The starting design is an 89-residue helical minibinder, modelled with its second helix lying across strands and loops of a DUF1795 domain-containing protein. All structures and binding effects described here are computed, and none was measured experimentally.

Target sequence: MMKRPESIKYTARDNIGGTVTLHVNDDFNFASLVVSDSDAETITAIALREEDRPDLLAALRNARADTSANLKARADVDYRFSDSLGNHLTLHHVFGGVAIAVSEASGSLAVAFLSPDQLDELIAELEKLVTEGVA

Starting binder sequence: MNLTLEELLEALDKIIDRVAEESSKKGEPKTETYVRKKYHQYIVEMLKNEYDDPEEIVESLREILEENVENGDPFDKRFLEELEKLIKQ

Co-folded model of the target and the binder:
Amino acid sequence: MMKRPESIKYTARDNIGGTVTLHVNDDFNFASLVVSDSDAETITAIALREEDRPDLLAALRNARADTSANLKARADVDYRFSDSLGNHLTLHHVFGGVAIAVSEASGSLAVAFLSPDQLDELIAELEKLVTEGVA
Amino acid sequence: MNLTLEELLEALDKIIDRVAEESSKKGEPKTETYVRKKYHQYIVEMLKNEYDDPEEIVESLREILEENVENGDPFDKRFLEELEKLIKQ
Repeated sequence: MMKRPESIKYTARDNIGGTVTLHVNDDFNFASLVVSDSDAETITAIALREEDRPDLLAALRNARADTSANLKARADVDYRFSDSLGNHLTLHHVFGGVAIAVSEASGSLAVAFLSPDQLDELIAELEKLVTEGVA
Repeated sequence: MNLTLEELLEALDKIIDRVAEESSKKGEPKTETYVRKKYHQYIVEMLKNEYDDPEEIVESLREILEENVENGDPFDKRFLEELEKLIKQ
């Protein structure tokens, strides 16, 4: 398949060198989440197919609501998503935010943490993608 | 406890790594173990930025770990055990 230029719609950094980046390929309406952390030697990525984006958006909103509810700090898996390449995204409710972990079929794994404000920003960008990408 | 901040942070980093290794040896899922490892690094960094005094960092960390242990968290139970050994030096 022809590779298209990607544009960065959102980037967040946490307090331990982790990053979460939303990439969109405008010509194909293709999107991915890219996660890196200071302990990982590689950047991990997972594709966000159009049909999967609403479920991810709902999961992010649920995780955001939980951080507002003054929940205990737990790294429990709240949501798990897999793409067709065998990559996995998990959301973990943590104290003061959300952890996003991406594991690739290759064995690469990275985790980054989003504050409630950063999560709000990611949700807003994903909402745009869901609205504009629905065909 | 007579550790400097730097000595405490180095010891905590080693404890986190050792607990993650033990969790892997006991067959706990790789992704969840890695997330727990990164989570505790995140918490320690947060406490380091809030407190100057090693004793305050340890007390705050103990409170977090004890609450999770009461809820049956095996990773935090192992971490608390290692932390108590460190304090008693």

Along helix 2, binder T31, Y34, V35, K38 and Y39 cover the largely hydrophobic surface of target H92, V94, L109, V111 and F113, with acidic D37 and D39 at its edge. Binder Q41, Y42 and E45 meet the target's N15–I16 loop, and M46 meets its F95. Binder E67, N68 and D73 reach target K72 and R74. Each variant is built on and compared with the baseline, the best design so far.

The first substitution is Y42D, and the predicted outcome is a steep decline in binding. The helix 2 tyrosine rests against target N15 and F113, with a backbone hydrogen bond to N15. With aspartate, no reliable binding position emerges. Replacing a broad ring with a short, charged group probably leaves this surface poorly covered.

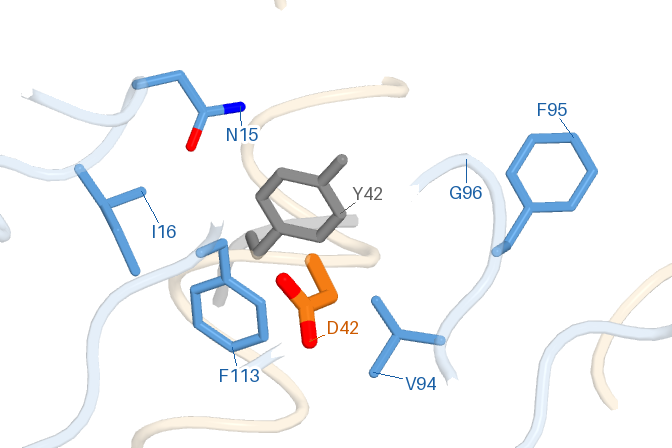
Y42D laid onto the baseline pose near target N15, F95 and F113, with the old side chain gray, the new one orange and target residues blue. The close-ups each come from a single predicted structure, whose polar contacts are dashed; only those that persist from model to model count as bonds in the text.

The T31L variant outperforms the baseline in predicted binding. Both side chains touch target L109 from helix 2, but the larger, wholly nonpolar leucine plausibly makes a better partner for another leucine. T31L is carried forward.

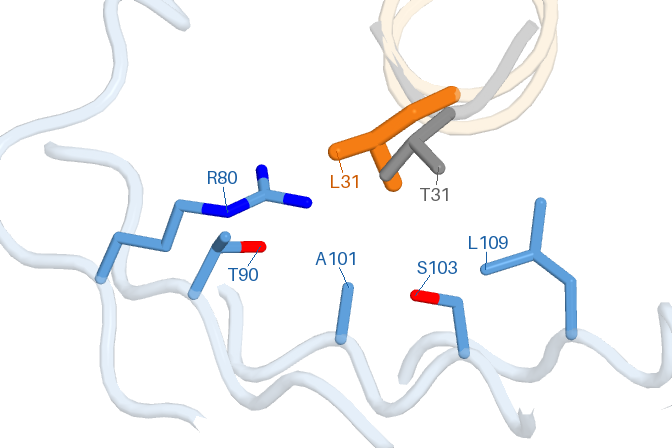
T31L beside target T90, A101 and L109.

With K38N, the binder is expected to hold the target much more loosely. The helix 2 lysine lies along target V111, F113 and D37 and forms a salt bridge with target D39. Short, neutral asparagine keeps only the hydrophobic neighbors, and binder Y34 also loses its packing against target D37. Reach and positive charge both appear useful here.

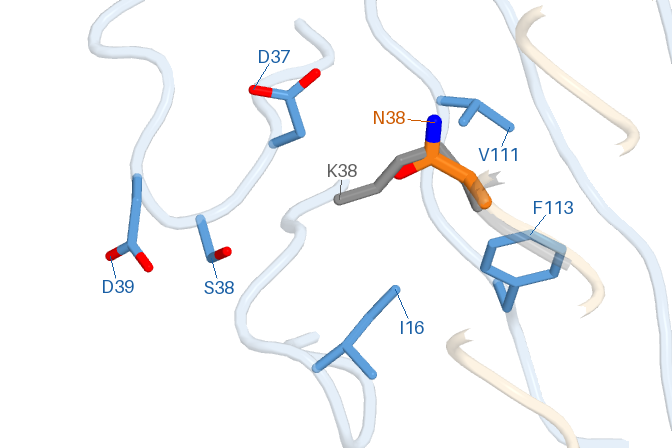
K38N with target D37, D39, V111 and F113.

The E10D/N68D variant is predicted to bind better. Position 10, in helix 1, has no lasting target contact with either residue. In helix 3, position 68 shifts from touching target R74 to touching target A73. An added negative charge may suit this basic loop, but no salt bridge appears, and neither substitution is tested alone. Both enter the baseline.

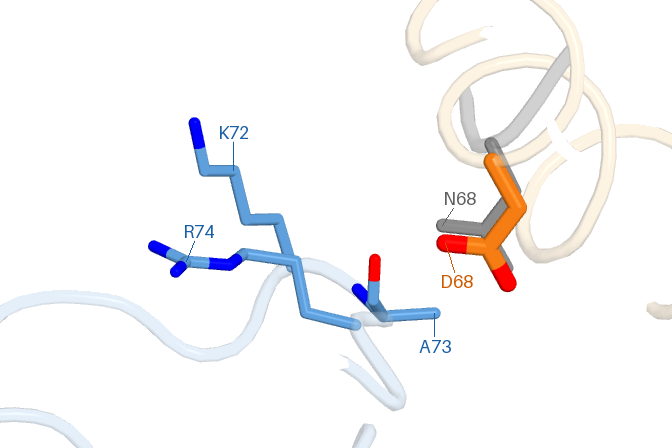
N68D beside target K72, A73 and R74.

Model output for K38N on this updated baseline is severely impaired binding. Asparagine again gives up the contact with target D37 and the salt bridge to D39, and this time binder Y39 loses its hydrogen bond to the target F95 backbone. Retaining contact with target V111 and F113 is evidently not enough.

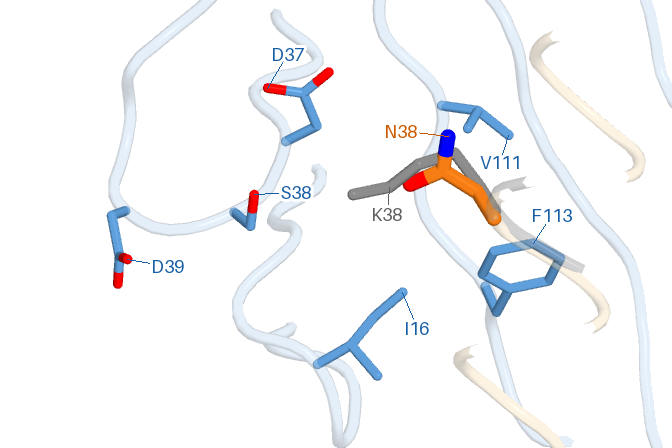
K38N on the updated baseline, with target D37, D39, V111 and F113.

In this binder, L31V with Y42A reduces predicted binding. Valine still touches target L109. Alanine keeps the backbone bond to target N15 and touches I16 and F113, but lacks the tyrosine's packing against N15 and its hydrogen bonds to the target backbone at F95 and G96. Contacts gained elsewhere, including a hydrogen bond from binder Y39 to target R74, do not compensate. Either smaller side chain could contribute to the loss.

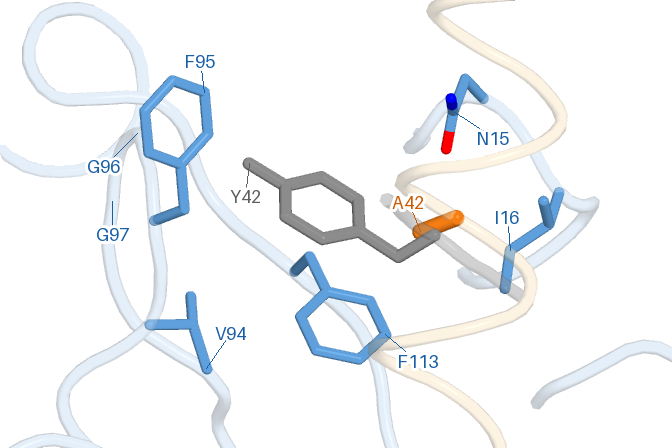
Y42A with target N15, I16, F95, G96 and F113.

The next substitution is E45Y, and computed binding falls sharply. Like the glutamate, the tyrosine lies against target N15 and I16. However, binder Y42, a helical turn away, loses its hold on target N15 and its hydrogen bond to G96. The bulky ring seems to disturb its neighbor's fit.

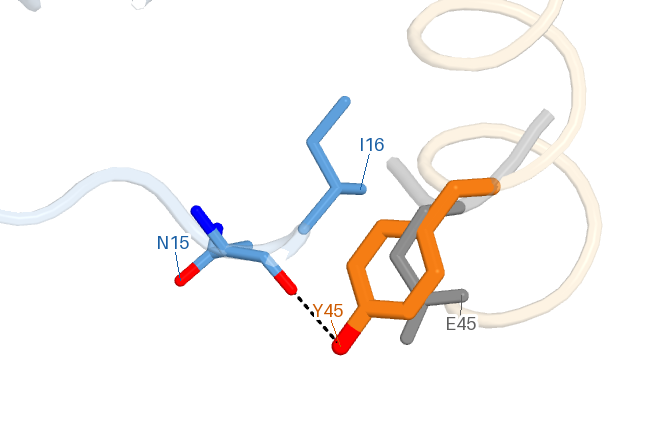
E45Y beside target N15 and I16.

The D73N variant surpasses the baseline in predicted binding. This binder loop aspartate formed a salt bridge with target R74 in the starting design, but has no persistent contact in the current baseline. Asparagine only grazes target D76, while binder D68 loses its contact with target A73. Removing a negative charge near D76 may ease repulsion, though the contacts explain little. D73N is retained.

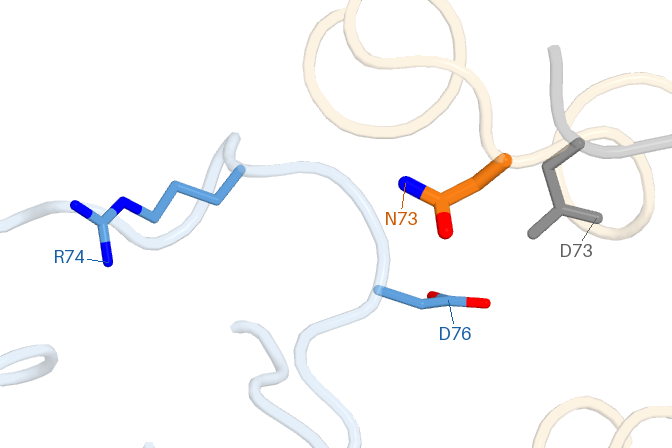
D73N near target R74 and D76.

Once K37Y and Y42R are introduced, the binder is expected to bind more loosely. Position 37 of helix 2 makes no sustained target contact before or after. Arginine preserves the tyrosine's hydrogen bonds to target N15 and G96 and its contact with F113, but no longer lies against N15. Binder E67 also parts from target K72. The ring's shape may matter beyond its hydrogen bonding, although K37Y could share responsibility.

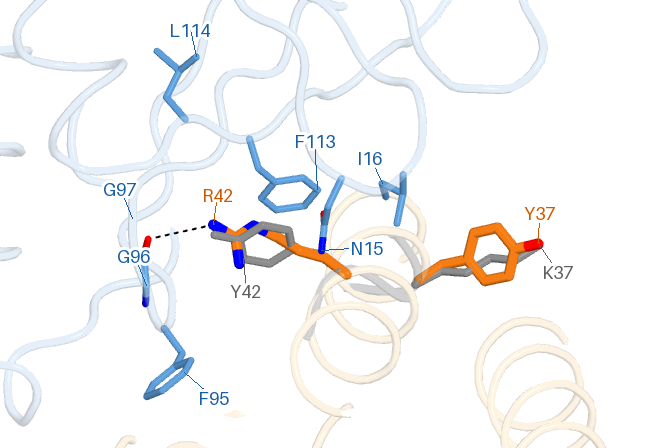
Y42R and K37Y, with target N15, G96 and F113.

The R36H/Q41H variant is predicted to bind far worse. Both positions lie at the margin of the helix 2 interface. Histidine 36 loses the arginine's faint contact with target D76 and V94, while histidine 41, like the glutamine, only brushes target I16. The binder shifts on the target, and its Y34 loses contact with target A110. The small local changes do not explain so large an effect or single out either histidine.

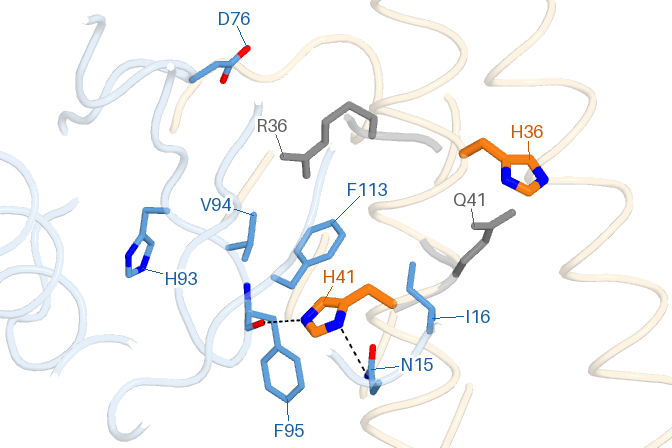
Q41H and R36H, with target I16, D76 and V94.

For Y42K, the model gives impaired binding. Lysine keeps the backbone bond to target N15 and touches I16 and F113, but loses the packing against N15 and the hydrogen bond to G96. With no second substitution involved, this supports the inference that a flexible, charged chain cannot stand in for the tyrosine ring.

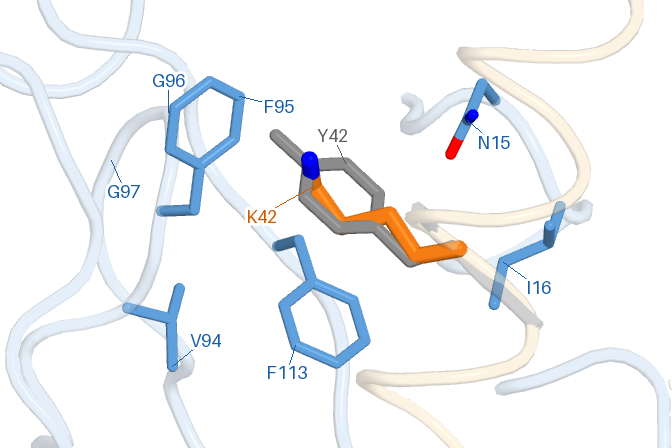
Y42K with target N15, I16, G96 and F113.

In this binder, E45W greatly reduces predicted binding. The glutamate sits against target N15 and I16, whereas the tryptophan variant cannot be placed on the target with confidence. Together with E45Y, this suggests that the site has little room for a large aromatic group, although loss of the negative charge may also count.

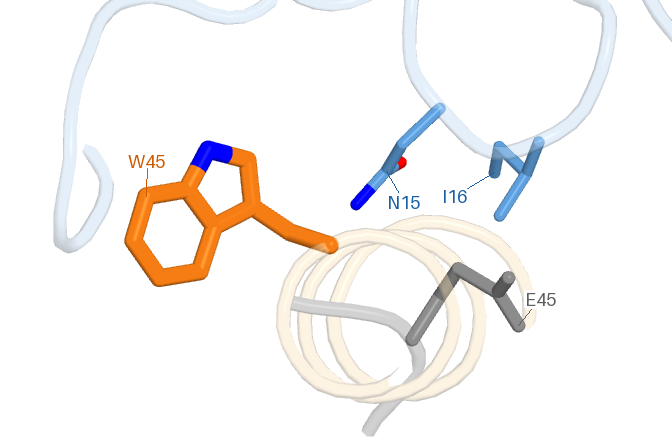
E45W laid onto the baseline pose beside target N15 and I16.

K38M and Y42L are made together, and the computed outcome is a large decline. In this baseline, K38 touches target D37, V111 and F113 and hydrogen-bonds to S38, while Y42 bonds to target N15 and G96. The variant has no dependable bound arrangement. Both replacements are hydrophobic but lack the original polar tips, so nonpolar bulk alone appears insufficient for this pair of positions.

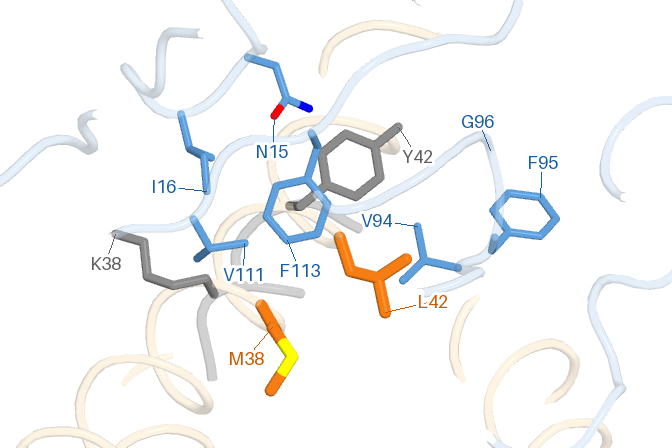
K38M and Y42L laid onto the baseline pose, with target N15, G96, V111 and F113.

The Y34K variant roughly matches the baseline in predicted binding. The helix 2 tyrosine hydrogen-bonds to target D37 and lies against it and L109, A110 and V111. Lysine still touches target L109 and V111, forms salt bridges with D37 and D39, and hydrogen-bonds to the L109 backbone. Charge pairing plausibly offsets the lost ring, and the baseline keeps tyrosine.

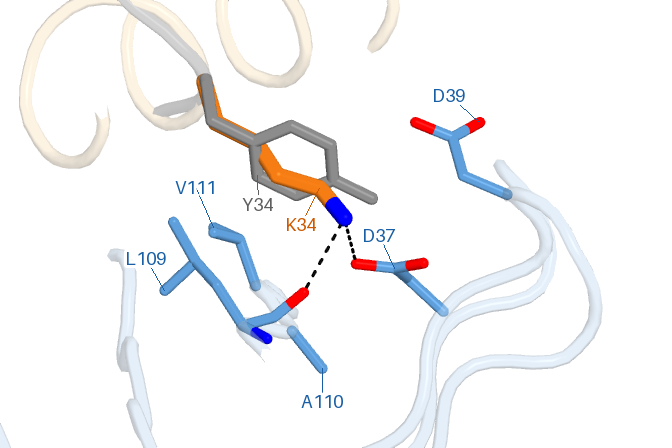
Y34K with target D37, D39, L109, A110 and V111.

With S24A, the binder is expected to bind about as before. Neither serine nor alanine at this helix 1 position has a stable target contact, consistent with the lack of effect. Serine stays.

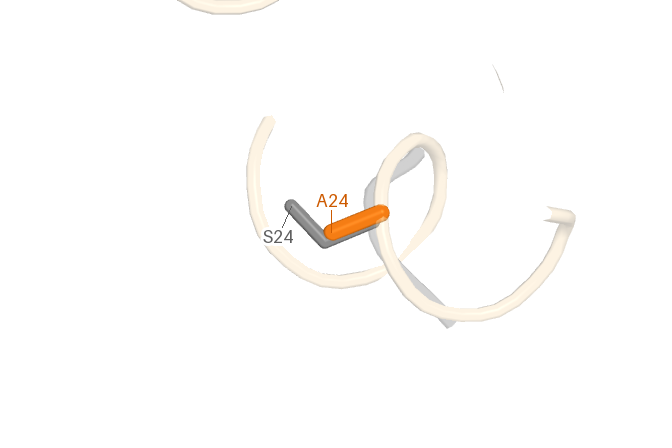
S24A, with no target residue close enough to be drawn.

The K38V/M46K variant is predicted to bind much worse, and its position on the target is uncertain. Valine is too short and nonpolar to reproduce the lysine's reach to target D37 and S38. At position 46, a charged lysine replaces the methionine that lay against target F95. Either mismatch could account for the decline.

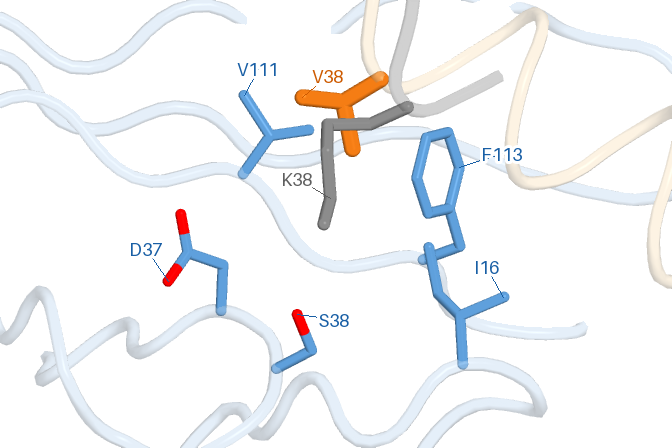
K38V with target D37, S38, V111 and F113.

The best design overall carries E10D, T31L, N68D and D73N. Its predicted binding is far better than that of the starting design, and its interface is modelled with confidence.

Final binder sequence: MNLTLEELLDALDKIIDRVAEESSKKGEPKLETYVRKKYHQYIVEMLKNEYDDPEEIVESLREILEEDVENGNPFDKRFLEELEKLIKQ

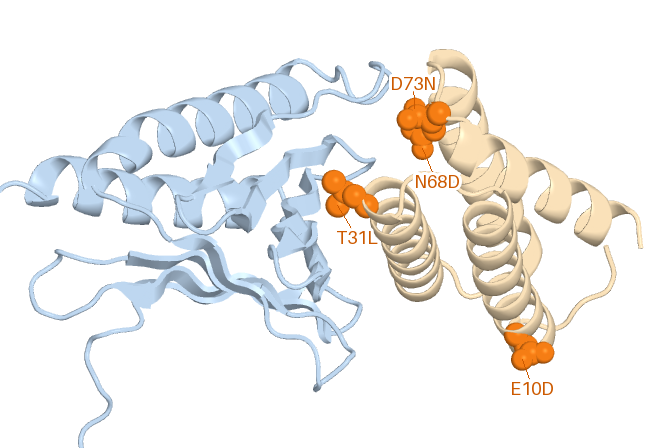
The whole final complex, with the target pale blue, the binder pale orange and side chains that differ from the start as orange spheres.

The predictions favor a helix that covers the target's hydrophobic strands while reaching polar groups in the adjoining loops. On the binder, they favor leucine over threonine at 31, against target L109, and either tyrosine or lysine at 34, beside target D37. Position 38 appears to need lysine, whose long chain crosses target V111 and F113 toward the acidic loop. Position 42 is best served by tyrosine, which lies against target N15 and F113 and bonds to the G96 backbone. Binder Y39, I43, M46 and I64 surround target F95 with largely hydrophobic side chains, though none was varied alone. At the periphery, asparagine is favored at 73, and aspartate at 68 only as tested with E10D. The predictions argue against short or uncharged residues at 38, small or charged residues at 42, large aromatics at 45, and paired histidines at 36 and 41.